Student: A cysteine flanked by glutamates sits on a strand in the binding site of this target, a Stage 0 sporulation protein A homolog from Bacillota.

The target reads: MSIVKKLVDVMNGSIEVETELGKETKFTLVLQHKVADNNLFLTKTDMSLVDEQQILQGKHVLLAEDNDLNAEIAITILEDMGLIVECIEDGIQCVTKMEQMPAKSYDLILMDVQMPHMDGYKATKTIRELSDEGKAHIPIVALTANAFEEDRKMAISKGMNDHIAKPIDVKKVEEVIISVLK

The starting antibody Fv reads: VH: QVQLVESGGGVVRPGRSLRLSCAASGFGLRFSDMNWVRQAPGKGLEWVAYINRNGNQKYYRDSVKGRFTISRDDSKNTLYLQMNSLRTEDTAVYYCARGHPGSPYPYGSQSPMTVWGLGTTVTVSS VL: DIVMTQSPLSLSVTPGEPASISCRSSQSLQNSEGVNFLDWYLQKPGHSPQLLIYLVAIRQSGVPDRFSGSGSGTEYTLKISRVEAEDVGVYYCMQGVTGKPTFGQGTKLEIK

The predicted pose of the binder on its target:
């Protein structure tokens, strides 16, 4: 413990110790970047968090978003997670891109459901109907205006895998994308 | 609205220098690869230079290599083209152009130029 | 450099009729994954260029569906199913497969 404390102090961070697991200790570590009652977990929980971050590293995301500000926010969040993000502007572009590109070019689509020319639900239906099974089954996560359960149910009923409400929240995005990529 | 506006064009004699600026508004320059494209009077489009989002990858057409330098200042949301040792063949309208936000498709192929500036005229004559 | 050759260099079309513009490259525009890097631009009189189609067939947002692209390797085609007055201008193909993009010479489209 004292070595971990010294390292955190050198980095101007903070460390908090929790014994929520009985005699096992949970460490919440916040360095210069983020503050949390985080300790550096020397438990399996710490290793589990690292493993989940590795799921995201280098994964290719196709982002269908027609609003430049929303795209910039999404790129910022997703690239900080280690994702590689390509943007397209509408559902027709998304469908055509999936038709043209080799299978496995992308690991995930983030699809705004409210786009001009072709909405994300119609685009999803078209993608699910592609004859190439590797393309047709790509994970698709809806970007919706609201976080209502009705929005999630609508996305699922249209063939999507999950949804994320705008404005995009870092924790929610991470949870959903990890879940969908597992 | 997303817009690119070039400035710094003018009339100069051969051998002189000019610096072009391209001011971006409505979007963050740091999210896109950028290009300069020129068009001589009555002629077609000619790509001039490219710089990636990070600024660590630059390409030039052979006829300007060593004379022109592309650069970006993302804190000012501005792209630059420093043009040294100008020749009469460099006479053209110069456009800046933006690629799609984010990363292009894998393997570093050029992003399409989705937004173009208004252009600035450079005339090199003796 | 990859040479891009357009045909025809000039085209006169009656409104409502189709138009077709060819673009041929001196080398394949296909990358190692089989993706063809060919874009189409339009420059209307007195305006800056605008993107029409990228990666052979993907229409830029706001481009009418009467515009379509096809082709692979070294040969590509832009088609306009029904030419309208606002389609007047110079059309350029461009390769993006290398770090040094090159344009075709342009095809001027006029209304009869």
């Amino acid at each position: 413990m004292s070595i971990v404390k010294k390292l955190v102090d050198v980095m101007n961070g903070s460390i908090e110790v929790e014994t929520e697991l009985g005699k096992e200790t949970k460490f919440t570590l916040v360095l210069q970047h983020k503050v949390a009652d985080n300790n550096l977990f020397l438990t399996k929980t710490d290793m589990s968090l690292v493993d989940e971050q590795q799921i995201l590293q280098g994964k290719h995301v196709l982002l269908a978003e027609d609003n430049d500000l929303n795209a910039e926010i999404a790129i910022t969040i997703l690239e900080d997670m280690g994702l590689i993000v390509e943007c397209i502007e509408d559902g027709i572009q998304c469908v055509t891109k999936m038709e043209q590109m080799p299978a496995k070019s992308y690991d995930l689509i983030l699809m705004d459901v409210q786009m001009p020319h072709m909405d994300g639900y119609k685009a999803t239906k078209t993608i699910r109907e592609l004859s190439d099974e590797g393309k047709a089954h790509i994970p698709i996560v809806a970007l919706t205006a609201n976080a209502f359960e009705e929005d999630r149910k609508m996305a699922i009923s249209k063939g999507m895998n999950d949804h994320i409400a705008k404005p995009i929240d870092v924790k929610k995005v991470e949870e959903v994308i990890i879940s969908v990529l597992k | 609205q997303v817009q690119l506006v070039e400035s710094g064009g003018g009339v100069v004699r051969p051998g002189r220098s000019l610096r072009l600026s391209c001011a971006a508004s409505g979007f963050g320059l740091r999210f896109s690869d950028m290009n300069w494209v020129r068009q001589a009077p009555g002629k077609g489009l000619e790509w001039v230079a490219y710089i990636n989002r990070n600024g660590n990858q630059k390409y030039y057409r052979d006829s300007v290599k060593g004379r022109f330098t592309i650069s970006r200042d993302d804190s000012k949301n501005t792209l630059y083209l420093q043009m040294n040792s100008l020749r009469t063949e460099d006479t053209a309208v110069y456009y800046c152009a933006r690629g799609h936000p984010g990363s292009p498709y894998p393997y570093g192929s050029q992003s399409p130029m989705t937004v173009w500036g208004l252009g600035t005229t450079v005339t090199v004559s003796s | 450099d990859i040479v891009m050759t357009q045909s025809p260099l000039s085209l006169s079309v009656t409104p409502g009729e189709p138009a077709s513009i060819s673009c041929r490259s001196s080398q394949s525009l296909q990358n190692s994954e089989g993706v063809n890097f060919l874009d189409w631009y339009l420059q209307k009189p007195g305006h800056s260029p605008q993107l029409l189609i990228y990666l052979v067939a993907i229409r830029q947002s706001g481009v009418p569906d009467r515009f379509s692209g096809s082709g692979s390797g070294t040969e590509y085609t832009l088609k306009i199913s029904r030419v309208e007055a606002e389609d007047v201008g110079v059309y350029y193909c461009m390769q993006g497969v290398t770090g040094k993009p090159t344009f075709g010479q342009g095809t001027k489209l006029e209304i009869k």

Tutor: Every structure and binding outcome here is computed, not measured. Numbering is sequential along each chain. Binder residues carry HC or LC, for heavy or light chain; the rest are the target's.

Student: Would HC F31K with LC R59S tighten or loosen the grip on the target?

Tutor: Loosen it greatly, the predictions say. In the parent, our best design so far, HC Phe31 rests against helical Glu72 and Ile75, and the LC Arg59 backbone hydrogen-bonds to Gln93. The variant cannot be placed reliably. Lost aromatic packing may matter, but neither mutation is isolated.

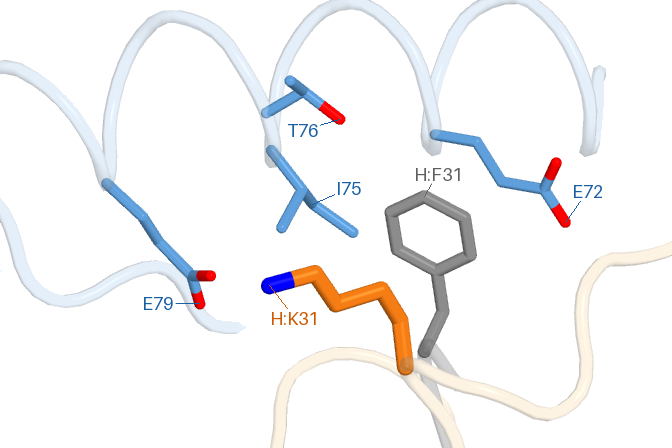
HC F31K overlaid on the parent's pose, with the old side chain gray, the new orange, and target Glu72, Ile75, Thr76 and Glu79 blue. These views use one predicted model apiece and draw its polar contacts as dashes; some don't hold up in repeat predictions, and the text doesn't count them.

Student: How does HC H100P look for binding?

Tutor: Very promising: predicted binding improves greatly, and this becomes the parent. Histidine hydrogen-bonds to the Cys87 backbone, whereas proline only grazes that residue. The contacts don't explain the gain; perhaps proline stiffens CDR-H3 in a useful shape.

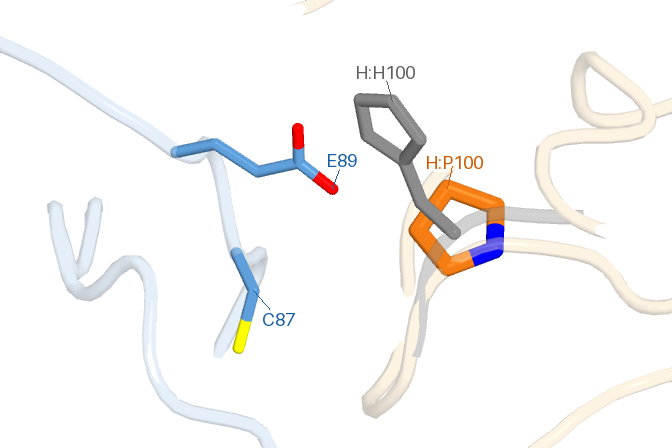
HC H100P beside target Cys87 and Glu89.

Student: Does HC P101G favor or disfavor binding?

Tutor: It strongly disfavors binding in the model. Proline lies against Ile75 and Cys87, while the glycine variant has no dependable pose. Removing the ring probably costs both nonpolar contact and loop rigidity.

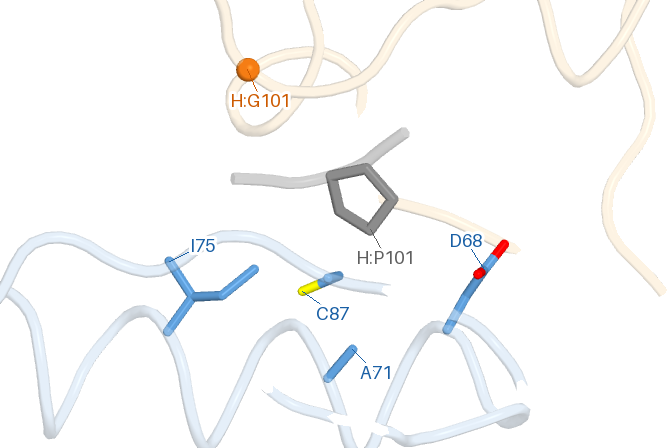
HC P101G overlaid on the parent's pose, near target Ile75 and Cys87.

Student: Does HC S103P with LC A57K strengthen or weaken the complex?

Tutor: It weakens the predicted complex severely. HC Ser103 pairs backbone to backbone with Val85, and LC Ala57 brushes Thr96 and Gln100. The variant's placement is uncertain. Proline lacks an amide hydrogen and could disrupt that pairing, though the lysine may also contribute.

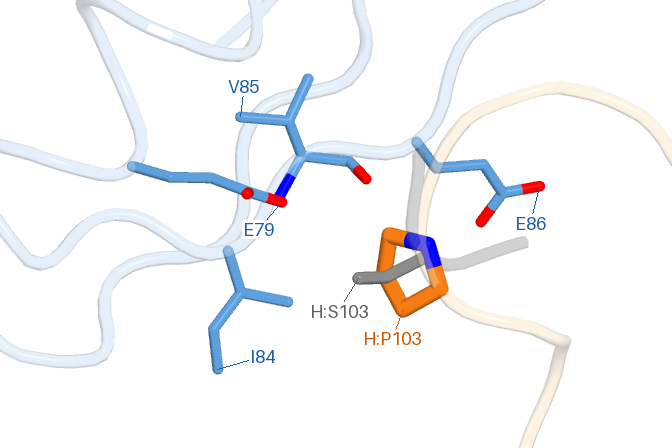
HC S103P near target Ile84, Val85 and Glu86.

Student: Will LC V97L let the binder engage more strongly?

Tutor: No, about as strongly, by prediction. Neither side chain at this CDR-L3 position keeps contact with the target, and valine stays.

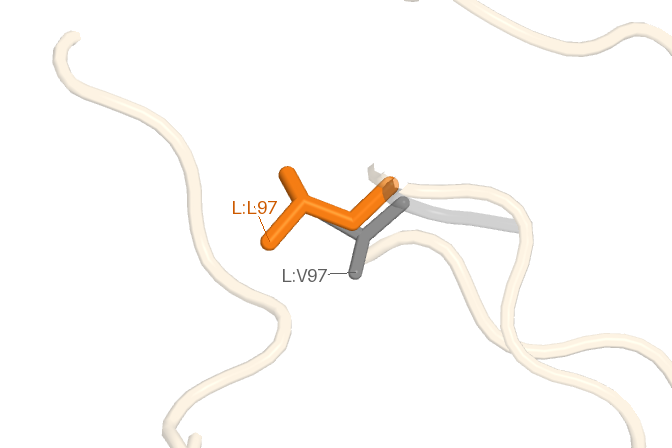
LC V97L, with no target residue close enough to draw.

Student: Would the LC Q60K variant bind better or worse than the parent?

Tutor: Better, as modelled, and it is carried forward. Glutamine's hydrogen bond from CDR-L2 to Glu89 becomes a salt bridge with added packing, so complementary charge probably helps. Neighboring LC Ser61 now bonds to Glu89 through its backbone instead of its side chain.

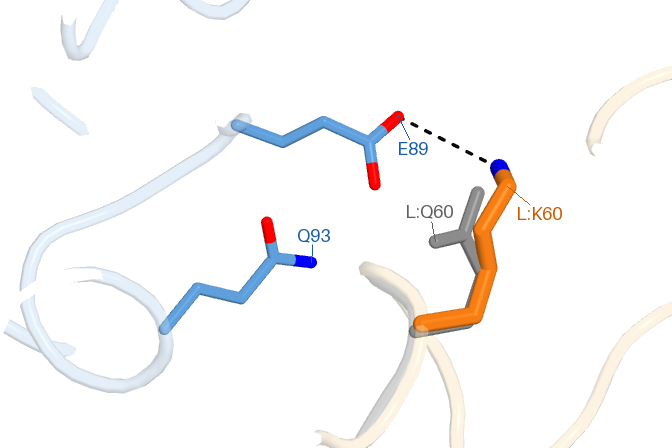
LC Q60K beside target Glu89 and Gln93.

Student: Would HC S32V with HC S109G tighten or loosen the grip?

Tutor: Tighten it, in the prediction, so both join the parent. Neither position touches the target steadily, before or after. Elsewhere, HC Ser103 adds a hydrogen bond to Val85, HC Tyr105 meets Glu86 and HC Pro106 meets His60, while CDR-L2 gives up contacts with Lys97 and Gln100. The loops may settle differently, but neither mutation can be credited alone.

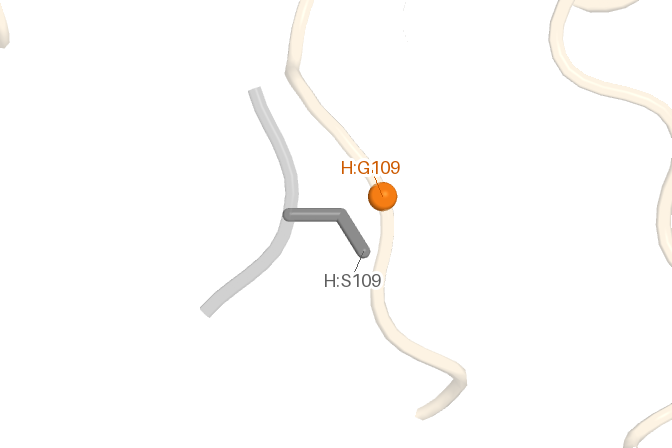
HC S109G, with no target residue close enough to draw.

Student: How does HC F27H look?

Tutor: Poor; computed binding deteriorates. This CDR-H1 phenylalanine leans on Asp68. Histidine also reaches Leu69 and Glu72, but HC Val2 loses its contact with Asp68. Touching more residues apparently doesn't compensate for a smaller, more polar ring.

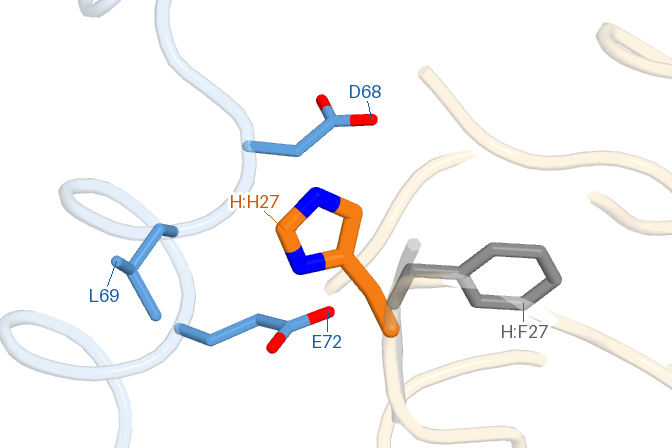
HC F27H beside target Asp68, Leu69 and Glu72.

Student: Comment on whether HC Y107W favors or disfavors binding.

Tutor: It is predicted to do neither. This CDR-H3 tyrosine hydrogen-bonds to Lys97 and Tyr106 and covers Met101, Pro102, Ser105 and Tyr106. Tryptophan covers the same patch and bonds to Ser105 instead, seemingly an even trade.

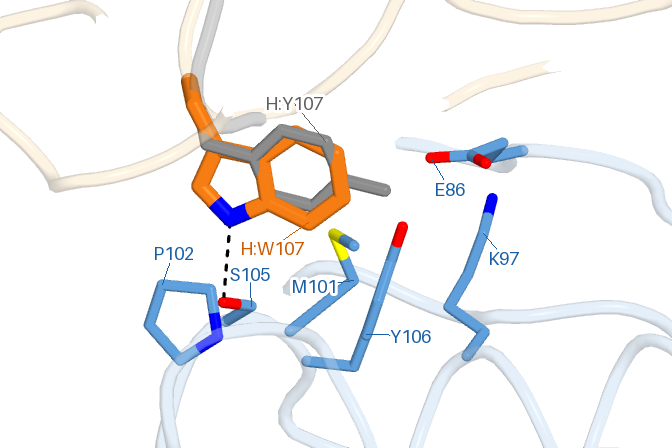
HC Y107W among target Lys97, Met101, Pro102, Ser105 and Tyr106.

Student: Does HC Y107L strengthen or weaken the complex?

Tutor: Neither, in the model. Leucine loses tyrosine's hydrogen bonds and touches only Pro102 and Lys104. Meanwhile LC Glu33 gains a salt bridge to Lys104, which may compensate, and LC Leu55 shifts from Met101 to Lys97.

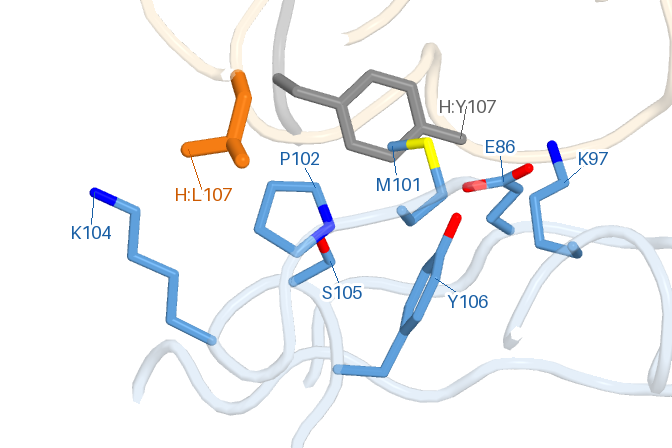
HC Y107L near target Met101, Pro102 and Lys104.

Student: Will HC Y107R with HC T114A make the binder engage more strongly?

Tutor: No, less strongly, by prediction. Arginine leaves tyrosine's patch to hydrogen-bond with His60. HC Pro106 loses His60 and Ser105, and HC Ser103 loses its added bond, although CDR-L2 regains Gln100. HC position 114 makes no lasting contact either way, yet could affect loop shape, so the cause stays unresolved.

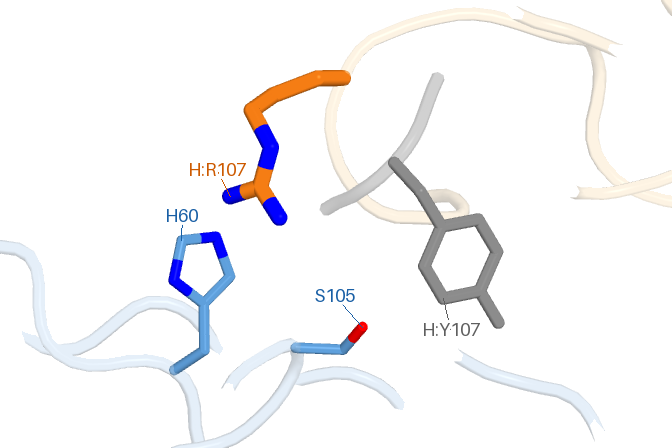
HC Y107R near target His60 and Ser105, with the parent overlaid on the new pose.

Student: Would HC P106M with HC Y107P bind better or worse than the parent?

Tutor: Neither; expected binding is about the same, and the parent stays. Both positions let go of the target, including His60 and Tyr106, and HC Tyr105 moves from Glu86 to Met101. New packing, HC Pro101 on Ile75 and LC Leu55 on Lys97, may offset the losses.

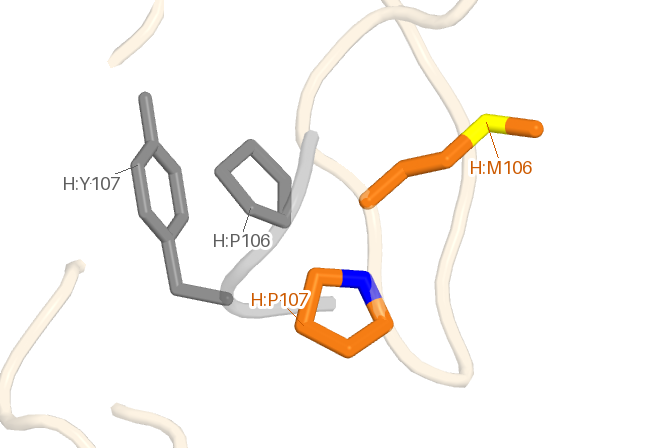
HC P106M and Y107P, with the parent overlaid on the new pose and no target residue close enough to draw.

Student: Would HC G28S with HC F31H tighten or loosen the grip?

Tutor: Loosen it, as computed. The HC Gly28 backbone bond to Glu72 gives way to one from serine's side chain. HC His31 keeps Glu72 and bonds to Thr76, but loses phenylalanine's contact with Ile75, which HC Pro101 now touches. This helix may prefer a nonpolar ring, though serine could share responsibility.

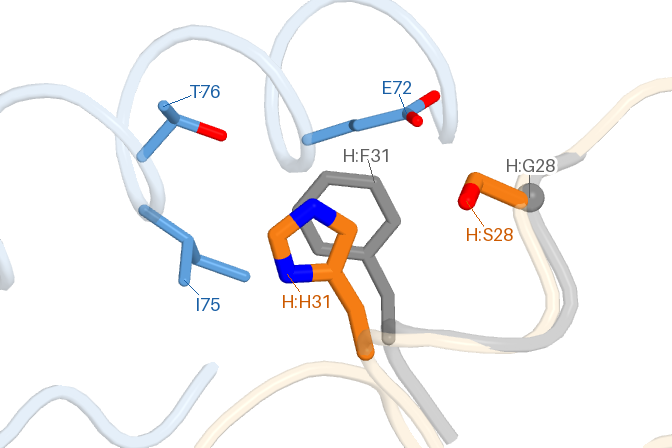
HC G28S and F31H beside target Glu72, Ile75 and Thr76.

Student: How does LC L55D with LC I58A look?

Tutor: Very poor; predicted binding falls sharply. LC Leu55 lies against Met101, whereas aspartate forms a salt bridge to Lys97 and a backbone bond to Gln100. LC Ile58 spans Gln93, Thr96 and Lys97, whereas alanine reaches only Thr96. CDR-H3 also sheds contacts. Lost nonpolar packing plausibly outweighs the new charge pair.

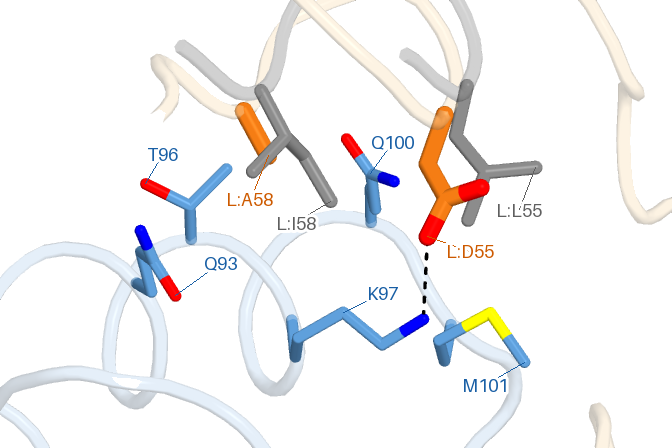
LC L55D and I58A against target Gln93, Thr96, Lys97, Gln100 and Met101.

Student: Does HC Y107F favor or disfavor binding?

Tutor: Neither, as modelled, so tyrosine stays. Phenylalanine retains only the packing on Met101 and Pro102, suggesting that tyrosine's hydrogen bonds add little overall.

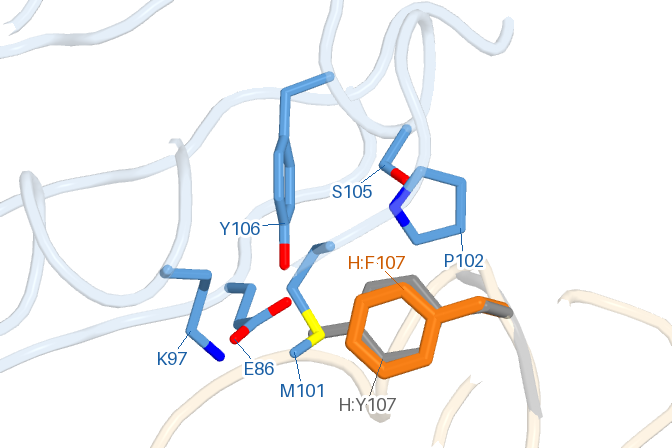
HC Y107F near target Lys97, Met101, Pro102 and Tyr106.

Student: Does HC P101V strengthen or weaken the complex?

Tutor: It is expected to do neither, and proline stays. In this parent proline rests on Cys87; valine keeps that contact and adds Asp68 and Ile75. Given glycine's result in an earlier parent, a compact nonpolar side chain seems to matter more than the ring itself.

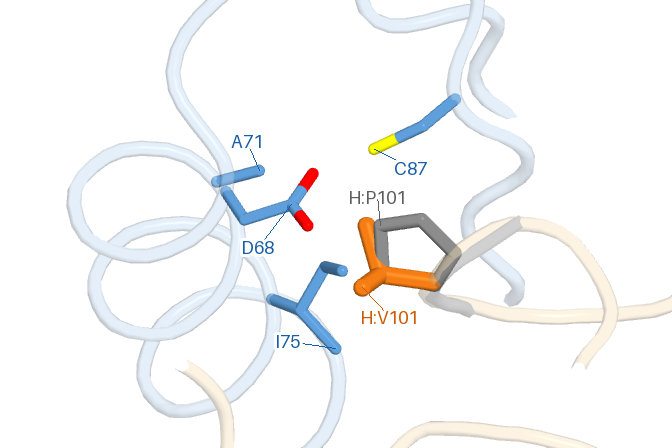
HC P101V beside target Asp68, Ala71, Ile75 and Cys87.

Student: Which design comes out best overall?

Tutor: The one carrying HC S32V, H100P and S109G with LC Q60K. It is predicted to bind far better than the start, with a confidently modelled interface.

Its sequence is: VH: QVQLVESGGGVVRPGRSLRLSCAASGFGLRFVDMNWVRQAPGKGLEWVAYINRNGNQKYYRDSVKGRFTISRDDSKNTLYLQMNSLRTEDTAVYYCARGPPGSPYPYGGQSPMTVWGLGTTVTVSS VL: DIVMTQSPLSLSVTPGEPASISCRSSQSLQNSEGVNFLDWYLQKPGHSPQLLIYLVAIRKSGVPDRFSGSGSGTEYTLKISRVEAEDVGVYYCMQGVTGKPTFGQGTKLEIK

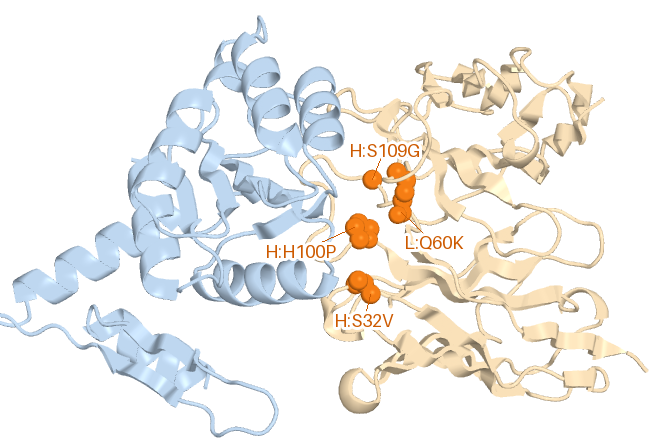
The whole final complex, with the target pale blue, the binder pale orange, and side chains differing from the start as orange spheres.

Student: What does this target want from a binder?

Tutor: The predictions favor nonpolar packing bordered by positive charge. That means phenylalanine at HC 27 and probably HC 31 along the helix from Asp68 to Ile75, proline or valine at HC 101 over Cys87, and lysine at LC 60 facing Glu89. HC Arg53 and HC Arg98 pair with Glu79 and Asp68, though no variant tests them. The models also favor keeping the HC Ser103 backbone paired with Val85, and LC Leu55 and LC Ile58 against the stretch from Gln93 to Met101.

HC Pro100, and HC Val32 together with HC Gly109, are favored too, perhaps for loop shape, while HC 107 tolerates several uncharged side chains. The predictions argue against glycine at HC 101 and histidine at HC 27. On the weaker evidence of paired mutations, they also discourage polar residues at HC 31, proline at HC 103, arginine at HC 107, and stripping nonpolar bulk from CDR-L2.